# Interface changes in a nanobody designed against GrpE

The target was the GrpE protein from Eubacteriales, possibly a single domain of it: MNLIGKWKVKELPVYPEPGKMIFVAVEDFPKYITDEDLLNDYMQQASFIYEFCEDGTVETMMPIPEEMMEKAKEQGAKIKGNYGVIDTTVWKEEDGKIFYDTKINGTVMDEPVSSFAEIKEAEDGTIRFNAGFTVLERV

The starting nanobody, numbered sequentially along its chain, was: QVQLQESGGGLVQAGGSLRLSCAASGSTFFIKVMGWYRQAPGKQRELVAVIYRESTKYADSVKGRFTISRDNAKNTVYLQMDSLRPEDTAVYYCNARPPVNPFLSYWGQGTQVTVSS

All structures and effects on binding described here were computed, and none was measured experimentally.

## 1. Candidate T28I/F30S

The CDR1 pair T28I/F30S was predicted to hurt binding. In the starting nanobody, T28 only grazed target Q75, whereas F30 packed against M62 and I86 on the target's strands. Serine is too small and polar to replace that ring, a plausible cost, although the two changes were not separated. The candidate could not be placed with confidence, and the starting sequence remained the working design.

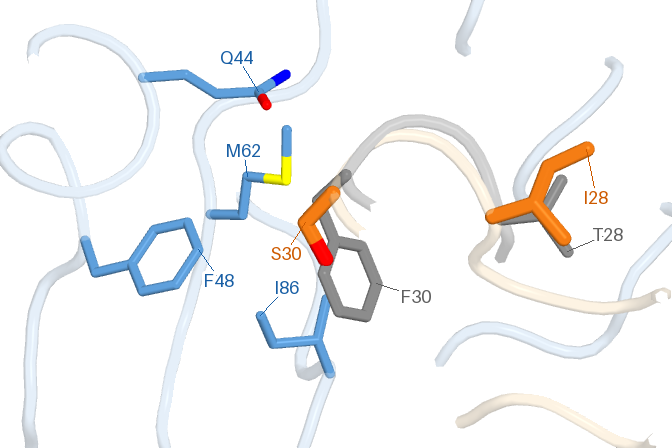
T28I/F30S laid onto the earlier pose near target M62 and I86, with old side chains in gray, new ones in orange and target residues in blue. Throughout, dashed lines are the polar contacts of just the one model drawn; the text follows the consensus of the predictions, so the two can differ.

## 2. Candidate S27G/F103L

S27G/F103L was expected to come out behind the working design. S27 in CDR1 had lain at the margin of target Q75 and A77, while F103 in CDR3 rested on target I104, A131 and F133. No reliable pose emerged. Leucine may have covered this nonpolar patch less well, or glycine may have loosened CDR1. Neither change was kept.

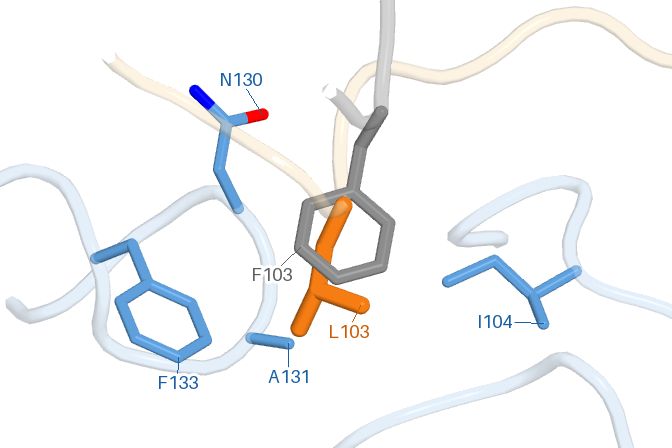
F103L beside target I104, N130, A131 and F133.

## 3. Candidate F30Q/K32Y

For F30Q/K32Y, the predicted binding outlook was negative. Glutamine put a polar amide where F30 had met target M62 and I86, and tyrosine removed the charge with which K32, also in CDR1, formed a salt bridge to target D41. Either loss could have mattered, but the modelled complex was too uncertain to tell. The pair was discarded.

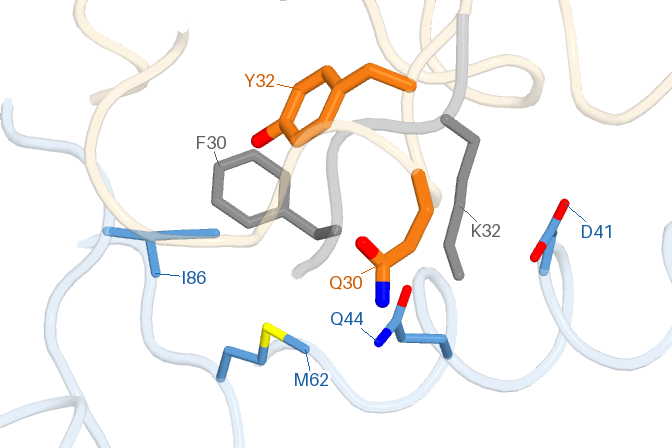
F30Q/K32Y superimposed on the earlier pose, with target D41, Q44, M62 and I86.

## 4. Candidate R53G

With R53G, the model expected binding to fall. This CDR2 arginine had packed against target D37, hydrogen-bonded to its backbone and formed a salt bridge with target D41. Glycine left no side chain to reach these helical residues, and no dependable pose was found. The result suggested that a long, positive side chain suited this acidic surface, and R53 stayed.

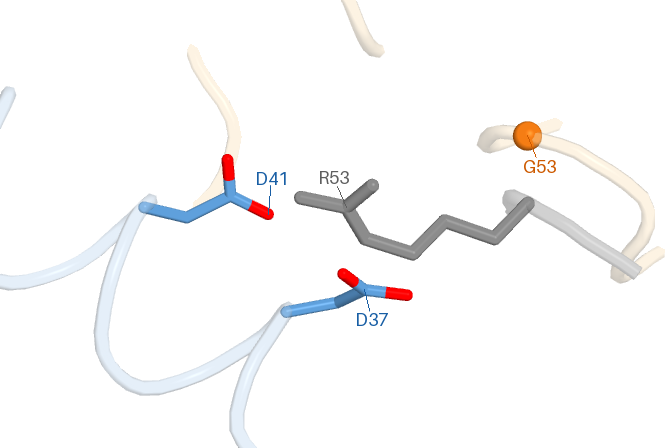
R53G opposite target D37 and D41.

## 5. Candidate F30P

Evaluated alone, F30P hurt predicted binding and left the nanobody's placement unresolved. Proline is largely nonpolar, but its ring folds back onto the backbone and probably could not reach target M62 and I86 as phenylalanine had. It may also have distorted CDR1. The working design kept F30.

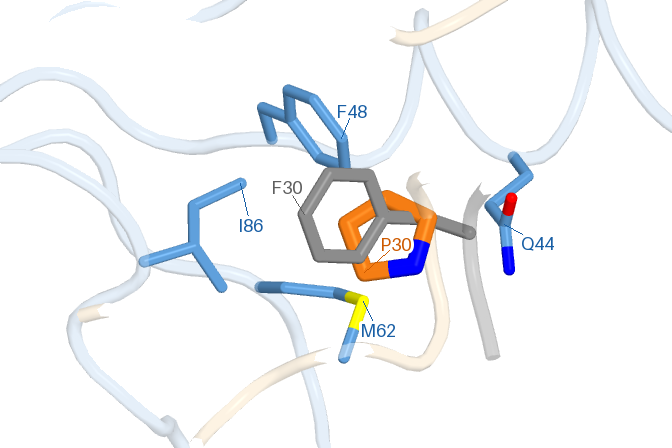
F30P near target Q44, F48, M62 and I86.

## 6. Candidate F30V

The model placed F30V behind the working design, without settling on a binding geometry. Valine preserved hydrophobic character without proline's backbone constraint, but it is much shorter than phenylalanine. Packing against target M62 and I86 therefore seemed to need reach or a broad ring face as well. Valine was not adopted.

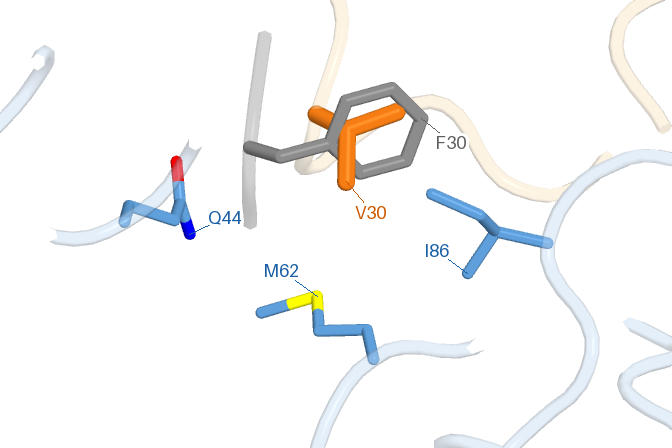
F30V with target Q44, M62 and I86.

## 7. Candidate F29L/P98A

The computed outlook for F29L/P98A was positive. In CDR1, leucine retained the packing that F29 had made on target M62. In CDR3, A98 only brushed target Q45, against which proline had packed. Elsewhere in the nanobody, V100 gained contact with target D41, while K32 lost its packing there but kept the salt bridge.

These small shifts did not clearly explain the gain. Removing a proline may have let CDR3 settle differently, but neither change was tried alone. Both entered the working design.

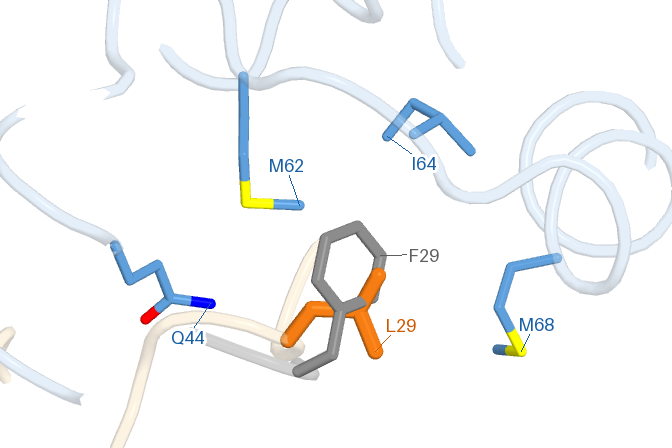
F29L among target Q44, M62, I64 and M68.

## 8. Candidate F30G

For F30G, binding was expected to fall sharply. Glycine removed the entire side chain that had lain against target M62 and I86, and no credible complex was obtained. Lost nonpolar packing, perhaps compounded by a more flexible CDR1, was the likely cause. F30 was again retained.

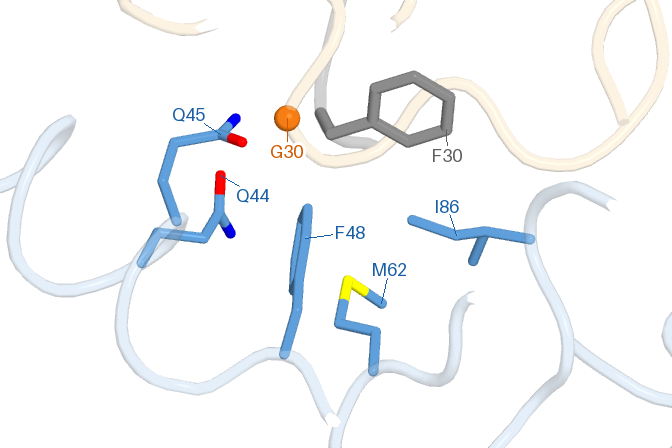
F30G facing target Q44, Q45, F48, M62 and I86.

## 9. Candidate L104E

L104E severely hurt predicted binding. In the working design, this CDR3 leucine packed against target F48 and D87. Glutamate would have brought a negative charge next to both an aromatic ring and another carboxylate, so repulsion and the cost of shedding water may have contributed. The candidate had no trustworthy pose and was set aside.

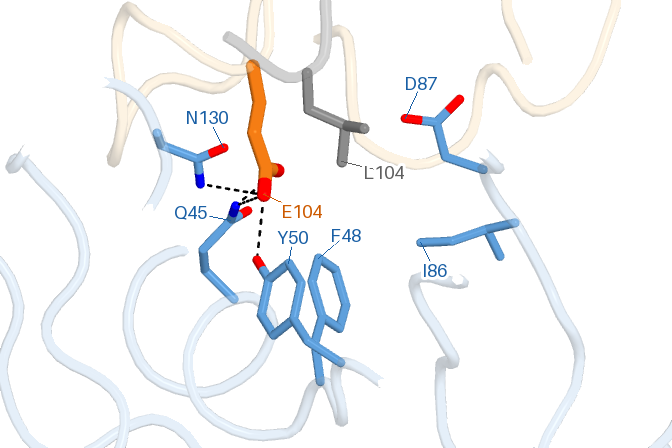
L104E near target Q45, F48, Y50, I86, D87 and N130.

## 10. Candidate L104V

L104V was predicted to come out far behind the working design, also without a well-defined pose. Valine is uncharged, so repulsion could not account for both results at this position. Being shorter and branched nearer the backbone, it probably failed to fill the space against target F48 and D87. Leucine's shape and nonpolar character both appeared to matter, and it stayed.

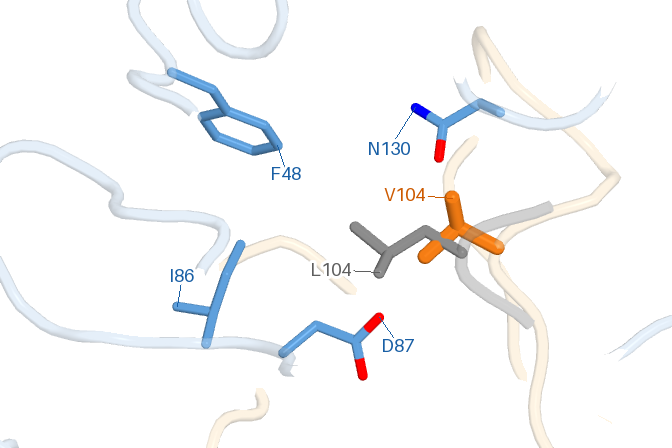
L104V beside target F48, I86, D87 and N130.

## 11. Candidate L29T/K32F/Y52L

The modelled outlook for L29T/K32F/Y52L was strongly negative. L29 had packed on target M62, while K32 and the CDR2 residue Y52 engaged target D41 through a salt bridge and a hydrogen bond, respectively. Threonine offered less nonpolar surface, and neither phenylalanine nor leucine could supply those polar bonds. The complex could not be modelled reliably, and no single change could be blamed. None was carried forward.

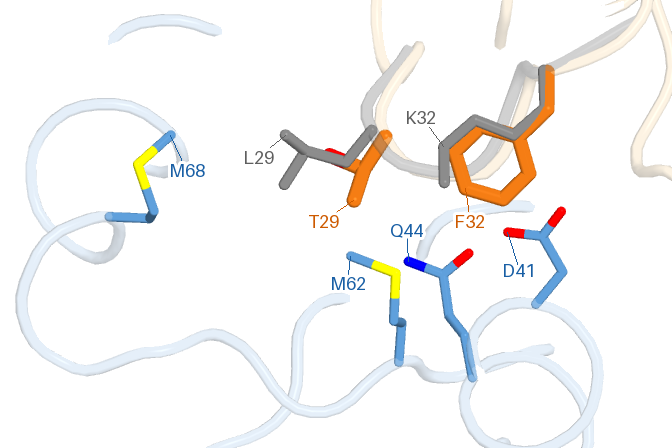
K32F and L29T overlaid on the earlier pose, with target D41, Q44, M62 and M68.

## 12. Candidate F30Y

With F30Y, the model expected binding to hold about level. Tyrosine preserved the packing on target M62 and I86 and added a hydrogen bond to the I86 backbone, while nanobody Y52 gained packing on target D41. The extra bond brought no clear advantage, perhaps because it only repaid the cost of taking a hydroxyl out of water. Across the variants at position 30, the aromatic ring seemed to be the essential feature. The working design kept phenylalanine.

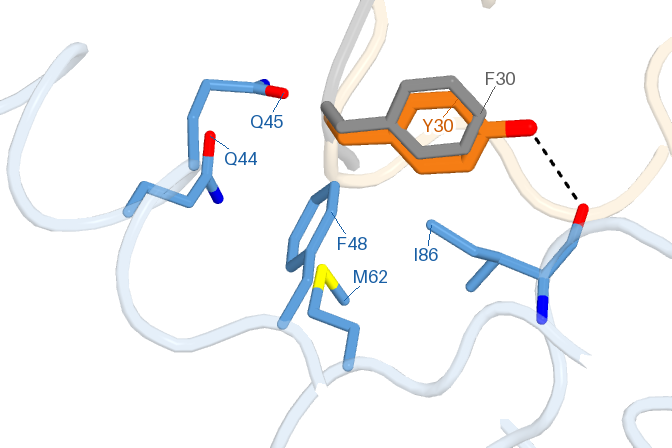
F30Y alongside target Q44, Q45, F48, M62 and I86.

## 13. Candidate Y52F/R53L/F103R

Y52F/R53L/F103R was computed to hurt binding badly. The CDR2 changes removed the Y52 hydroxyl that bonded to target D41 and the arginine that engaged target D37 and D41. In CDR3, a charged side chain replaced the ring lying on target I104, N130, A131 and F133. Two separate patches were thus altered at once, and with no convincing pose their contributions could not be distinguished. The candidate was dropped.

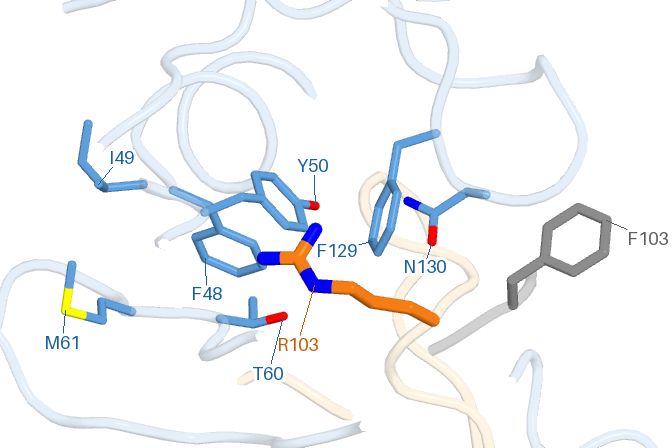
F103R mapped onto the earlier pose, near target F48, Y50, F129 and N130.

## 14. Candidate S27K/Y52L

The prediction put S27K/Y52L far behind the working design, with its position on the target uncertain. S27 had made only glancing contact with target I86, whereas Y52 hydrogen-bonded to target D41. Every candidate that replaced Y52 had fared much worse, consistent with a role for its hydroxyl, but each carried other changes. Here the longer, charged lysine could also have interfered. Both original residues were kept.

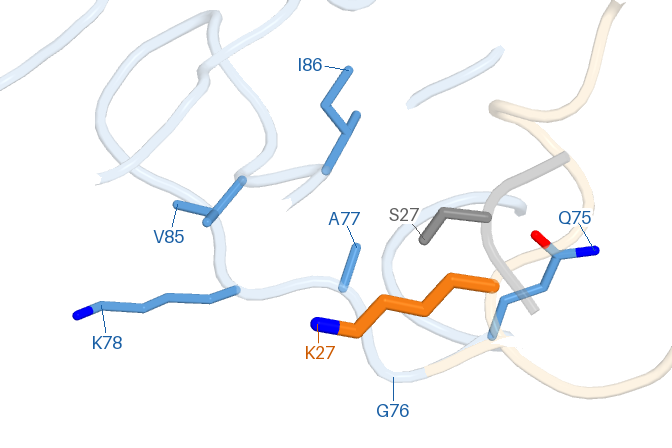
S27K near target Q75, A77, K78, V85 and I86.

## 15. Candidate G26T

For G26T, the predicted outlook was positive. Threonine at this CDR1 position scarcely met target Q75, just like the glycine before it, but the neighbouring nanobody residue S27 gained a backbone hydrogen bond to Q75. The benefit therefore seemed indirect: threonine allows fewer backbone conformations and may have held the loop in a shape suited to that bond. G26T joined the working design.

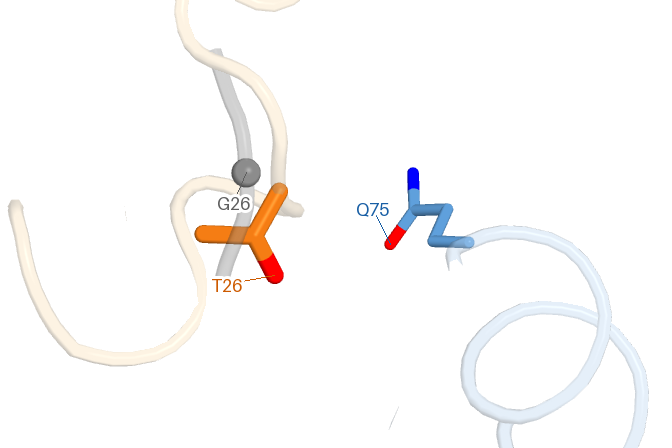
G26T next to target Q75.

## 16. Candidate P99A/N101Y/F103Y

For the CDR3 combination P99A/N101Y/F103Y, the model expected binding to rise substantially. A99 packed on target D41 as proline had. N101 had packed against and hydrogen-bonded to target Q45, whereas Y101 lay against Y15, in a target loop, and made a backbone hydrogen bond with it. Y103 kept the contacts with target I104, N130 and A131 but lost that with F133.

The effects extended to the other nanobody loops. K32 regained packing on target D41 and hydrogen-bonded to target Q44, and Y52 bonded to the backbone of target L38, although V100 in CDR3 lost its D41 contact. The new aromatic pairing and a better-seated interface were plausible sources of the gain, but no change was isolated. All three were carried forward.

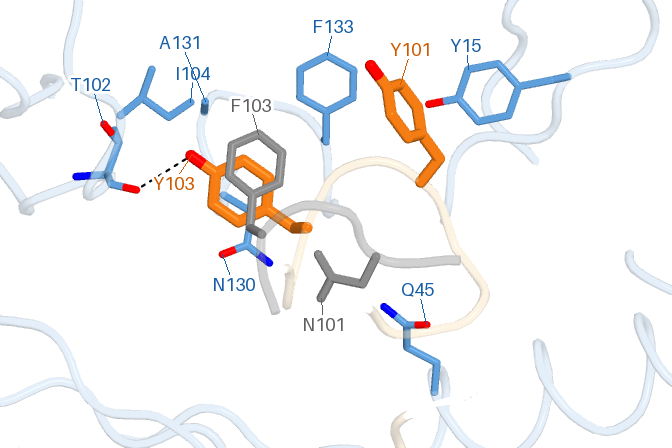
N101Y and F103Y with target Y15, Q45, I104, N130, A131 and F133.

## 17. Candidate L29R/Y103F

L29R/Y103F greatly hurt predicted binding and yielded no secure pose. L29 had by then packed against target M62 and M68, and Y103 against target I104, N130 and A131. Phenylalanine had been accommodated at position 103 in earlier designs, so placing a charged arginine against the methionines seemed the likelier cause. A role for the tyrosine hydroxyl in the altered CDR3 could not be excluded. Neither change was retained.

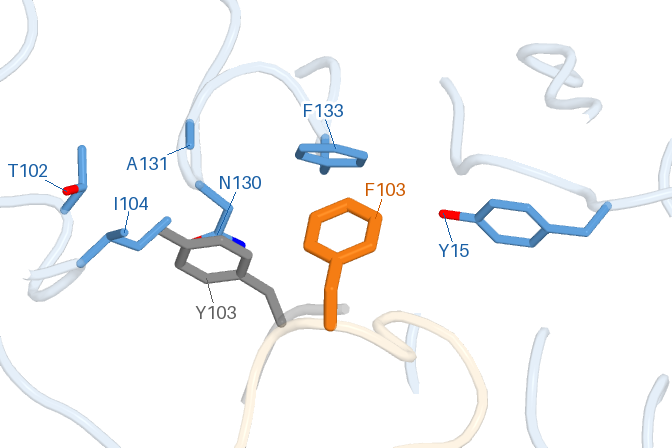
Y103F laid onto the earlier pose, with target Y15, T102, I104, N130, A131 and F133.

## The final design and the target's preferences

The best design overall was candidate 16, which carried G26T/F29L/P98A/P99A/N101Y/F103Y. It had a confidently modelled interface and was predicted to bind far better than the starting nanobody.

Its sequence was: QVQLQESGGGLVQAGGSLRLSCAASTSTLFIKVMGWYRQAPGKQRELVAVIYRESTKYADSVKGRFTISRDNAKNTVYLQMDSLRPEDTAVYYCNARAAVYPYLSYWGQGTQVTVSS

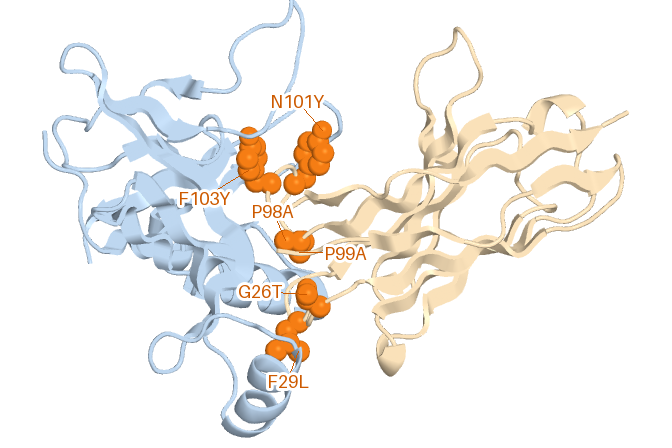
The whole final complex, with the target in pale blue, the nanobody in pale orange and side chains differing from the start as orange spheres.

The predictions favored positive charges and hydrogen-bond donors opposite the target's acidic helix. Nanobody K32, Y52 and R53 converged on target D41, and R53 also formed a salt bridge with target D37. Only R53 was probed alone, so the case for its partners was less direct.

Against the target's nonpolar surface, the predictions favored hydrophobic side chains of sufficient size: leucine at nanobody position 29 against M62 and M68, phenylalanine or tyrosine at 30 against M62 and I86, and leucine at 104 against F48 and D87. The best CDR3 also placed V100 on target L12, P13, Y42 and Q45, and tyrosines at 101 and 103 on target Y15 and the patch around target I104. Threonine at 26 was preferred to glycine, and alanines at 98 and 99 were favored as parts of combined changes, possibly through loop shape.

The changes to avoid, according to the predictions, were losing the aromatic ring at 30, shortening or charging L104, removing the side chains that engaged target D37 and D41, and, less certainly, introducing arginine at 29 or 103.